# Mutations in a nanobody against an actinomycete HD domain protein

The target is an HD domain-containing protein from Actinomycetes, possibly one domain of a longer chain. The site is mostly helical and mixes leucines with charged residues.

Target sequence: MSLEPLRHTGPAADRRAEAETADRRGEAETAGVASTVPAPMSAKAEPLARRAMTEEVALRPLPPAAEPPARRAMTEDVALRPLPPAAETLLSDLQASPRLVAHLRAVHDVACQLISWVERRHPAVAVDRDAVLFGAATHDIGKVLRPNELSGPGSAHEPAGYELLRARGVEERLARFARTHGSWTAEGIGLEDLLVSLADKVWKAKRVPDLEQLVTGRLAEVENLEAWEVFMALDDELDRIASGADARLAFQASYPVAG

Starting nanobody (VHH) sequence: EVQLVESGGGVVQPGGSLRLSCAASGFTFSSYAMYWYRQAAGIERELIASISNEGVALYVDSVKGRFTISRDNSENTMYLQMNSLRAEDTGLYYCTAHDTSRSILISGSNLYWGQGTLVTVSS

Predicted complex (target, then binder):
């Protein structure tokens, strides 16, 4: 067992490699902690399935679904928008699997698109941008404690993730989304919670009519607009975001489920 | 200066028990969340249990029901009681600490690590 203790030497030996320089768009990019790469995933190059997948992404003709390809993923740069620095730090410190981090990056990128759309289209609606973005970046963090839920069913990661964030000093305003993202009909759900839940569906082009109606209702109510007009605009935006789903799925699939 | 010292590792047979300790110094122990990680050969460290500064315990599924994390703030010590040990529990066990009085959003991580204590489960 010769793996060196990660941060063996006290605080200054924090092994935060530079955050991978994310392609930037605007300002919130890469200002945070450099990405720490605790271990290359090469050790998980399990046999054929993994190799085939990696080589498939690199060598095979992209399936039609991956092609537009040239597309949204490419025009918005090759990289997803960077995670909030605090979220990167948490995920690195907790040794979240590469697949989980990739998932959170994909959902967070959609949350960035959604929140920007809300701010442009509904400027009178007050929405806590930092909470939505942090919430999207950490909503599934409890899967570090519930690893079978990364690729399988279950919602035990929701309360576990919430408690894990609270134990790290994350305030309720930012931590709640880990608990609420699958429960958008519960009491106390606000627009920010709905937006995180919506990002968690649309990143893979999943449409959920009752969730979309809740978002529509909140937006229409605040601006005293007709619900059908708000929905038509939302529907168009969700379709636009969904056109990038194949690229986000391929991005996530290129990372191993550790462990 | 912050120090964390793990102890209590050893060799046990499957089904046996061990109690690990993490003695802490150099910080206000009661304001920190504490964690146990383990590292098996060829695998990255994994979080296996945490206990908040208020005593809320969390466990990864593979140890839930078999391991119990606890803390004694008067002795500045965290413990991991490991029961019903299995071969896959073999590894190097580390404790870590995180200051919960500081918002992670404003400053970087203050995660501190110990040296580790080896647990070997073999017949």
């Amino acid at each position: 067992m010769s793996l060196e203790p990660l941060r063996h030497t006290g605080p200054a030996a924090d092994r935060r490699a530079e955050a991978e320089t994310a392609d930037r768009r605007g300002e919130a990019e890469t200002a945070g902690v450099a990405s720490t790469v605790p271990a290359p995933m090469s050790a998980k190059a399990e046999p054929l399935a993994r190799r085939a997948m990696t080589e498939e992404v690199a060598l095979r003709p992209l399936p039609p679904a991956a092609e537009p390809p040239a597309r949204r993923a490419m025009t918005e740069d090759v990289a997803l928008r960077p995670l909030p620095p605090a979220a990167e730090t948490l995920l690195s410190d907790l040794q979240a699997s590469p697949r989980l981090v990739a998932h959170l990056r994909a959902v967070h990128d959609v949350a960035c698109q959604l929140i920007s759309w809300v701010e442009r289209r509904h400027p009178a609606v007050a929405v806590d941008r930092d909470a939505v973005l942090f919430g999207a970046a950490t909503h599934d963090i409890g899967k570090v404690l519930r690893p079978n839920e990364l690729s399988g069913p279950g919602s035990a990661h929701e309360p576990a993730g919430y408690e894990l964030l609270r134990a790290r000093g994350v305030e309720e305003r930012l931590a709640r989304f880990a608990r609420t993202h699958g429960s958008w009909t519960a009491e106390g759900i606000g627009l920010e919670d709905l937006l995180v839940s919506l990002a968690d569906k649309v990143w893979k082009a999943k449409r959920v009519p009752d969730l979309e109606q809740l978002v529509t209702g909140r937006l229409a109510e605040v601006e005293n607009l007709e619900a059908w007009e708000v929905f038509m605009a939302l529907d168009d935006e969700l379709d636009r975001i969904a056109s990038g789903a194949d690229a986000r799925l391929a991005f996530q699939a290129s990372y191993p489920v550790a462990g | 200066e912050v120090q964390l010292v793990e102890s209590g590792g050893g060799v046990v047979q499957p089904g046996g028990s061990l109690r690990l300790s993490c003695a802490a110094s150099g910080f206000t122990f009661s304001s920190y969340a504490m964690y146990w990680y383990r590292q098996a050969a060829g695998i990255e460290r994994e979080l296996i249990a945490s206990i908040s500064n208020e005593g809320v315990a969390l466990y990864v599924d593979s140890v839930k029901g078999r391991f119990t994390i606890s803390r004694d703030n008067s002795e500045n010590t965290m413990y991991l009681q490991m029961n019903s040990l299995r071969a896959e529990d073999t590894g190097l066990y580390y404790c870590t600490a995180h200051d919960t009085s500081r918002s992670i959003l404003i400053s970087g991580s203050n995660l501190y690590w110990g040296q580790g204590t080896l647990v070997t489960v073999s017949s």

All structures and binding effects here are model predictions, and experiments might show otherwise. Numbering is sequential along each chain rather than by an antibody scheme.

Initially, the binder's CDR2 and nearby framework meet target Leu145, Arg146, Glu163 and Leu164, while CDR3 reaches target Leu90, Asp93 and Arg168. Each round makes a mutation in the best binder so far, called the reference.

## Round 1: Val56 to His

Binder Val56, in CDR2, grazes target Glu163. Following mutation to His, the binder is predicted to bind less tightly. It cannot be placed reliably, so its new contacts are unknown. A small hydrophobic side chain may suit this position better than a polar ring.

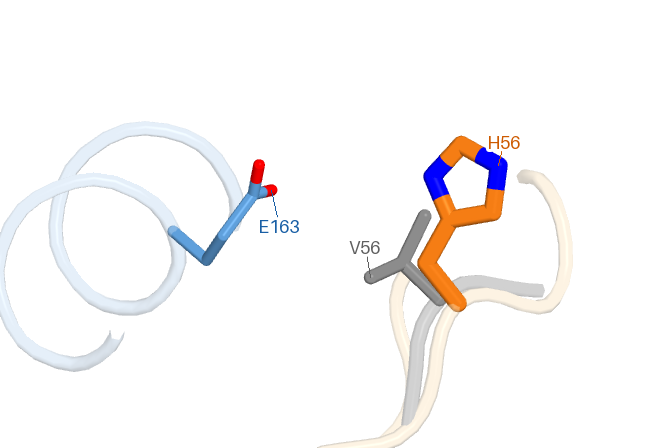
Val56 to His overlaid on the reference pose, with the old side chain gray, the new one orange and target Glu163 blue. Here and below, any dashes link polar atoms that lie close in one sampled model; the text follows the consensus of the predictions, so the two can differ.

## Round 2: Val56 to Asn

The same valine beside target Glu163 becomes a compact amide. In the presence of Asn, modelled binding appears diminished, and no dependable pose emerges. Both His and Asn add polarity and remove β-branching, which may help shape the local backbone.

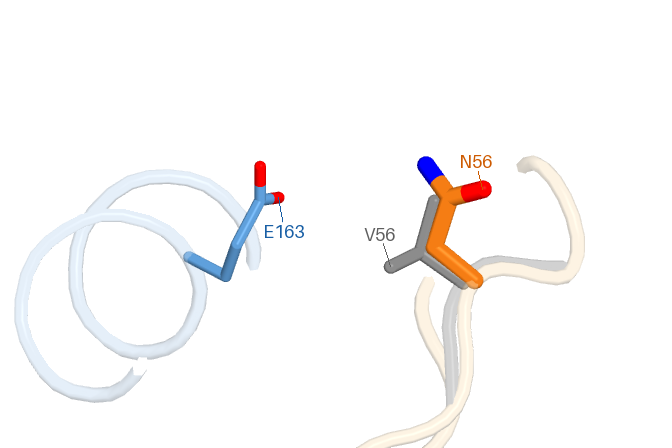
Val56 to Asn overlaid on the reference pose, beside target Glu163.

## Round 3: Tyr112 to Trp

Binder Tyr112, in CDR3, has no consistent target contact. Mutation to Trp weakens predicted binding. The placement is uncertain, and the contacts offer no explanation.

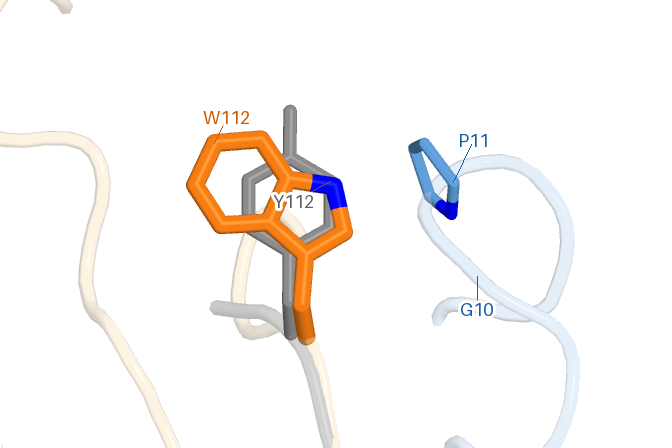
Tyr112 to Trp overlaid on the reference pose, with target Gly10 and Pro11.

## Round 4: Ser109 to Arg

Binder Ser109, in CDR3, brushes target Thr89 and Asp93. It would seem that Arg leaves the computed affinity lower. No clear pose supports a salt bridge to the aspartate. Arginine may be too long here, or be repelled by target Arg168.

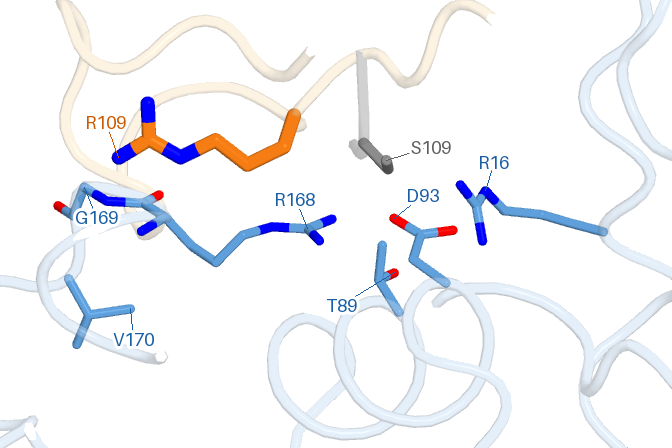
Ser109 to Arg overlaid on the reference pose, near target Thr89, Asp93 and Arg168.

## Round 5: Arg102 to Lys

Binder Arg102, in CDR3, has no lasting partner on the target. What is modelled here is a change to Lys, which keeps the charge, and it appears to enhance binding greatly. This variant becomes the reference.

Lys102 also lacks a stable contact, but the pose shifts and binder Tyr37 now rests against target Gln95. Removing the broad guanidinium group may act indirectly, by letting the loop settle differently.

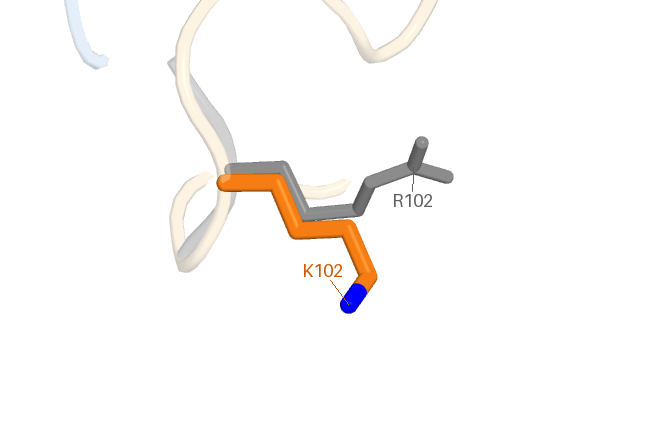
Arg102 to Lys, with no target residue close enough to draw.

## Round 6: Glu54 to Lys

Binder Glu54, in CDR2, makes no regular target contact, and Lys reverses its charge. The predicted effect is sharply reduced target engagement relative to the reference. The complex is poorly defined, so contacts cannot explain this, although longer-range electrostatics might.

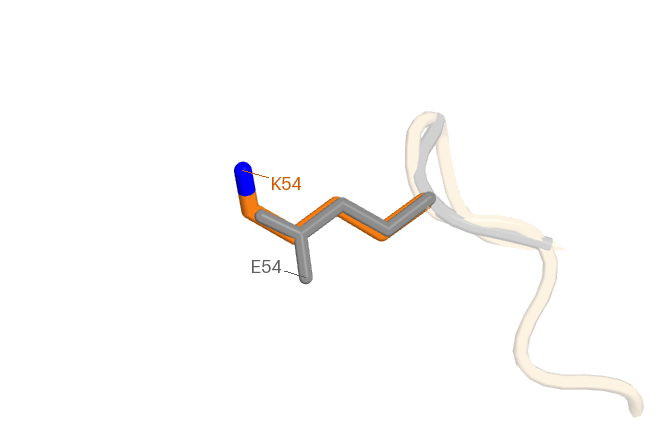
Glu54 to Lys overlaid on the reference pose, with no target residue nearby.

## Round 7: Ile104 to Leu

Binder Ile104, in CDR3, nestles against target Leu90 and Val170. Following mutation to Leu, the binder is expected to bind far less tightly, and its position becomes uncertain. The two side chains are hydrophobic isomers, which suggests that the position of the branch matters.

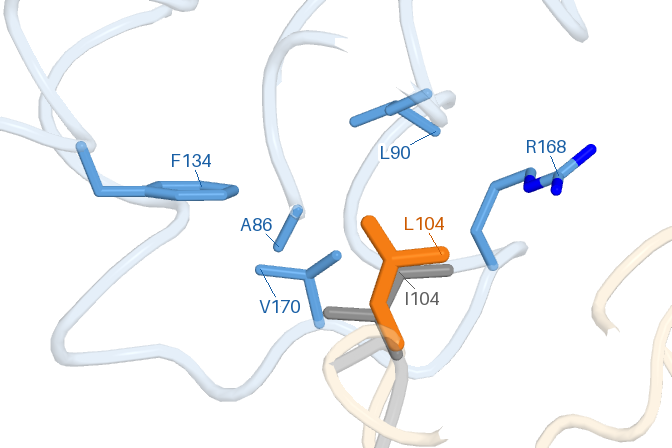
Ile104 to Leu overlaid on the reference pose, near target Leu90, Phe134 and Val170.

## Round 8: Leu58 to Tyr

Binder Leu58, in CDR2, lies against target Leu145, Glu163 and Leu164. Mutation to Tyr greatly weakens predicted binding. No trustworthy pose results. A rigid ring with a polar tip may fit poorly between the target's leucines.

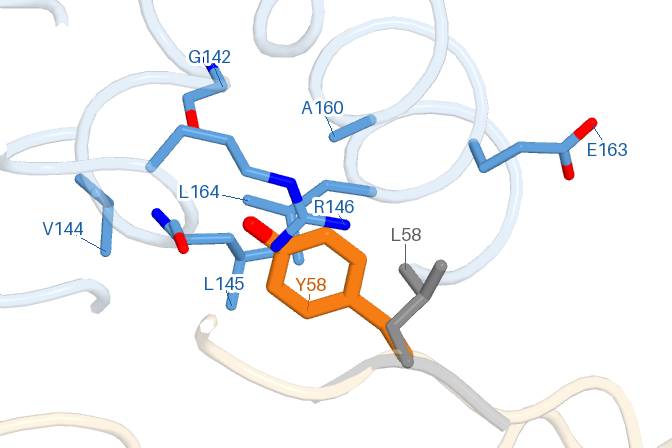
Leu58 to Tyr overlaid on the reference pose, among target Leu145, Glu163 and Leu164.

## Round 9: His98 to Phe

Binder His98, in CDR3, lies against target Arg168 and hydrogen-bonds to it. It would seem that Phe leaves the predicted affinity much lower. Its contacts are unresolved, but a phenyl ring cannot form that hydrogen bond, a likely cause of the loss.

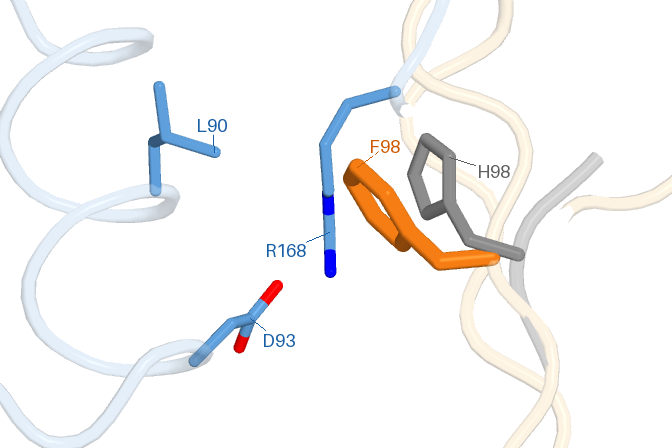
His98 to Phe overlaid on the reference pose, with target Leu90, Asp93 and Arg168.

## Round 10: Leu105 to Phe

Binder Leu105, in CDR3, touches target Ala86 in the reference. The mutation modelled here is to Phe, and it appears to impair binding severely.

Phe105 contacts target Ala86 and Leu174 in a shifted pose. Binder Ile104 gains target Ala86 and Phe134, while binder Tyr37 loses target Gln95. The ring may add local contacts at the expense of the overall fit.

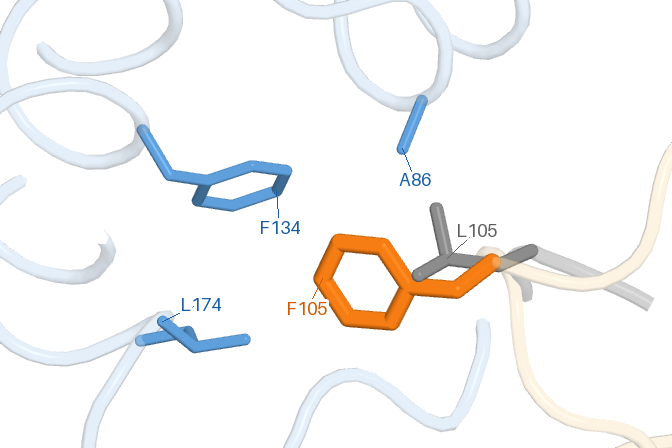
Leu105 to Phe, with the reference binder overlaid on the new pose beside target Ala86, Phe134 and Leu174.

## Round 11: Leu58 to Phe

Binder Leu58, seated on target Leu145, Glu163 and Leu164, now becomes an aromatic residue without a hydroxyl. Computed target engagement is greatly reduced relative to the reference, with no reliable placement. Since Tyr behaves similarly, ring bulk or shape is a likelier cause than polarity.

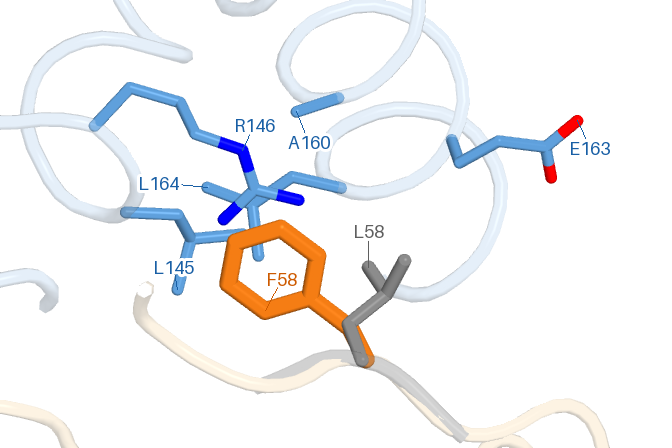
Leu58 to Phe overlaid on the reference pose, among target Leu145, Ala160, Glu163 and Leu164.

## Round 12: Ser52 to Trp

Binder Ser52, in CDR2, sits against target Ala167. In the presence of Trp, predicted binding appears strongly diminished. The arrangement is uncertain, but a gap spanned by serine and alanine probably has little room for an indole.

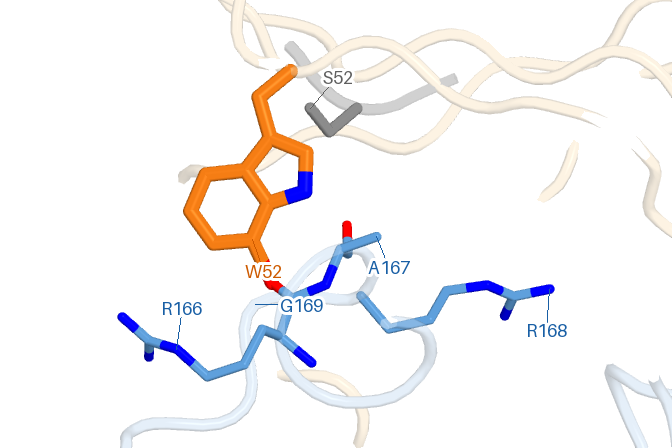
Ser52 to Trp, with target Arg166, Ala167, Arg168 and Gly169.

## Round 13: Ile104 to Trp

Binder Ile104, in contact with target Leu90 and Val170, receives a much larger side chain. Mutation to Trp markedly weakens modelled binding and leaves the pose in doubt. Together with the Leu result, this suggests that the patch selects for shape as well as hydrophobicity.

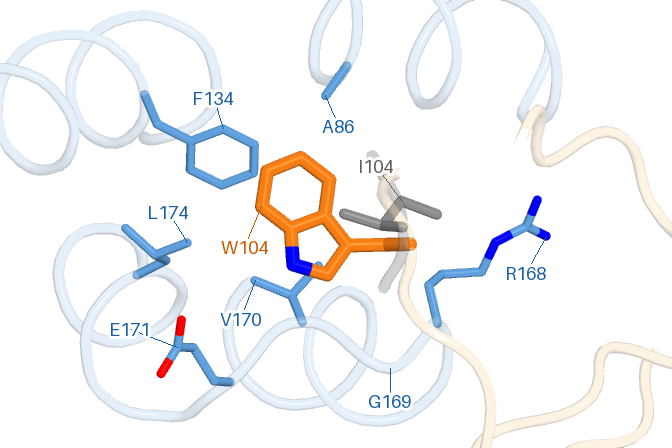
Ile104 to Trp, near target Ala86, Phe134, Val170 and Leu174.

## Round 14: Ser101 to Arg

Binder Ser101, in CDR3, has no persistent target contact. It would seem that Arg leaves the predicted affinity higher, and it joins Lys102 in the reference.

The pose shifts, yet Arg101 finds no stable partner, so direct contact does not explain the gain. A change in loop conformation or overall charge may contribute.

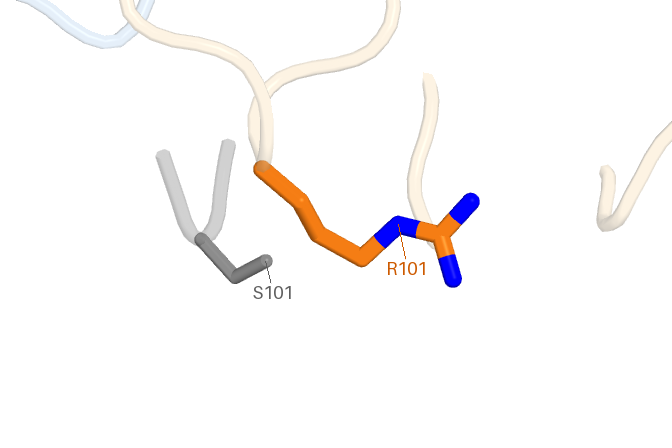
Ser101 to Arg, with no target residue close enough to draw.

## Round 15: Ala57 to Pro

Binder Ala57, in CDR2, does not consistently touch the target. With Pro, predicted target engagement is reduced relative to the reference, so Ala stays.

As the pose shifts, binder Val56 loses target Glu163 and binder Leu58 loses target Ala160, while Pro57 gains no contact. Proline restricts the backbone and removes its amide hydrogen, which may displace both neighbours.

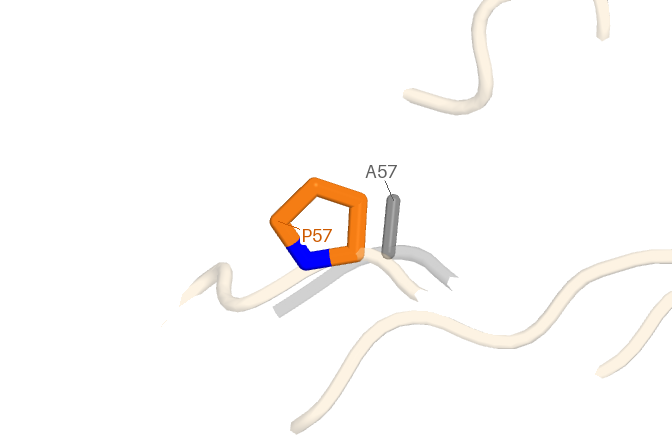
Ala57 to Pro, with no target residue nearby.

## The resulting binder and the target's preferences

The best design carries Arg102 to Lys and Ser101 to Arg, and is predicted to bind far better than the starting nanobody.

Final sequence: EVQLVESGGGVVQPGGSLRLSCAASGFTFSSYAMYWYRQAAGIERELIASISNEGVALYVDSVKGRFTISRDNSENTMYLQMNSLRAEDTGLYYCTAHDTRKSILISGSNLYWGQGTLVTVSS

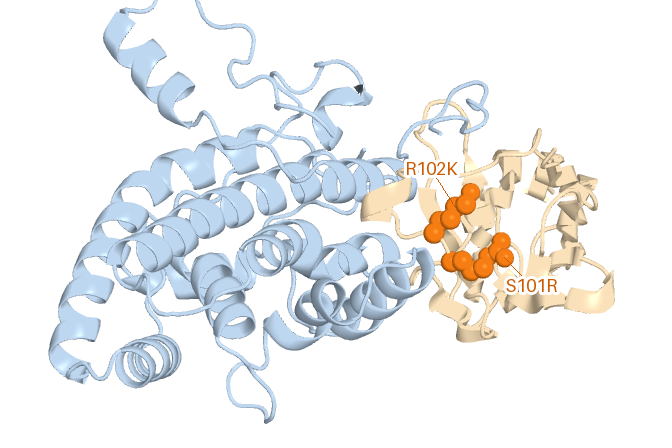
The final complex, with the target pale blue, the binder pale orange and the side chains of binder Arg101 and Lys102 as orange spheres.

The predictions favor aliphatic side chains on two hydrophobic patches. Binder Leu47, Leu58 and Val60 gather around target Leu145. At the other patch, binder Ile104 meets target Thr89 and Leu90, and binder Leu105 meets target Ala86, Phe134 and Leu174.

Polar groups complete the modelled interface. Binder Tyr35 and His98 hydrogen-bond to target Arg168, and binder Tyr37 and Ser109 to target Asp93. Target Arg146 forms a salt bridge with binder Asp61 and a hydrogen bond with the backbone of binder Tyr59. Of these polar binder positions, only 98 and 109 are probed by mutation.

Within the binder, the predictions favor keeping β-branched Val56 and Ile104, small Ser52 and Ser109, acidic Glu54, His98 and Tyr112. They disfavor aromatic replacements at 52, 58, 104 and 105, and proline at 57. Both predicted gains come from CDR3 residues without stable target contacts, Arg101 and Lys102, which suggests preserving the contacting side chains while varying the loop that presents them.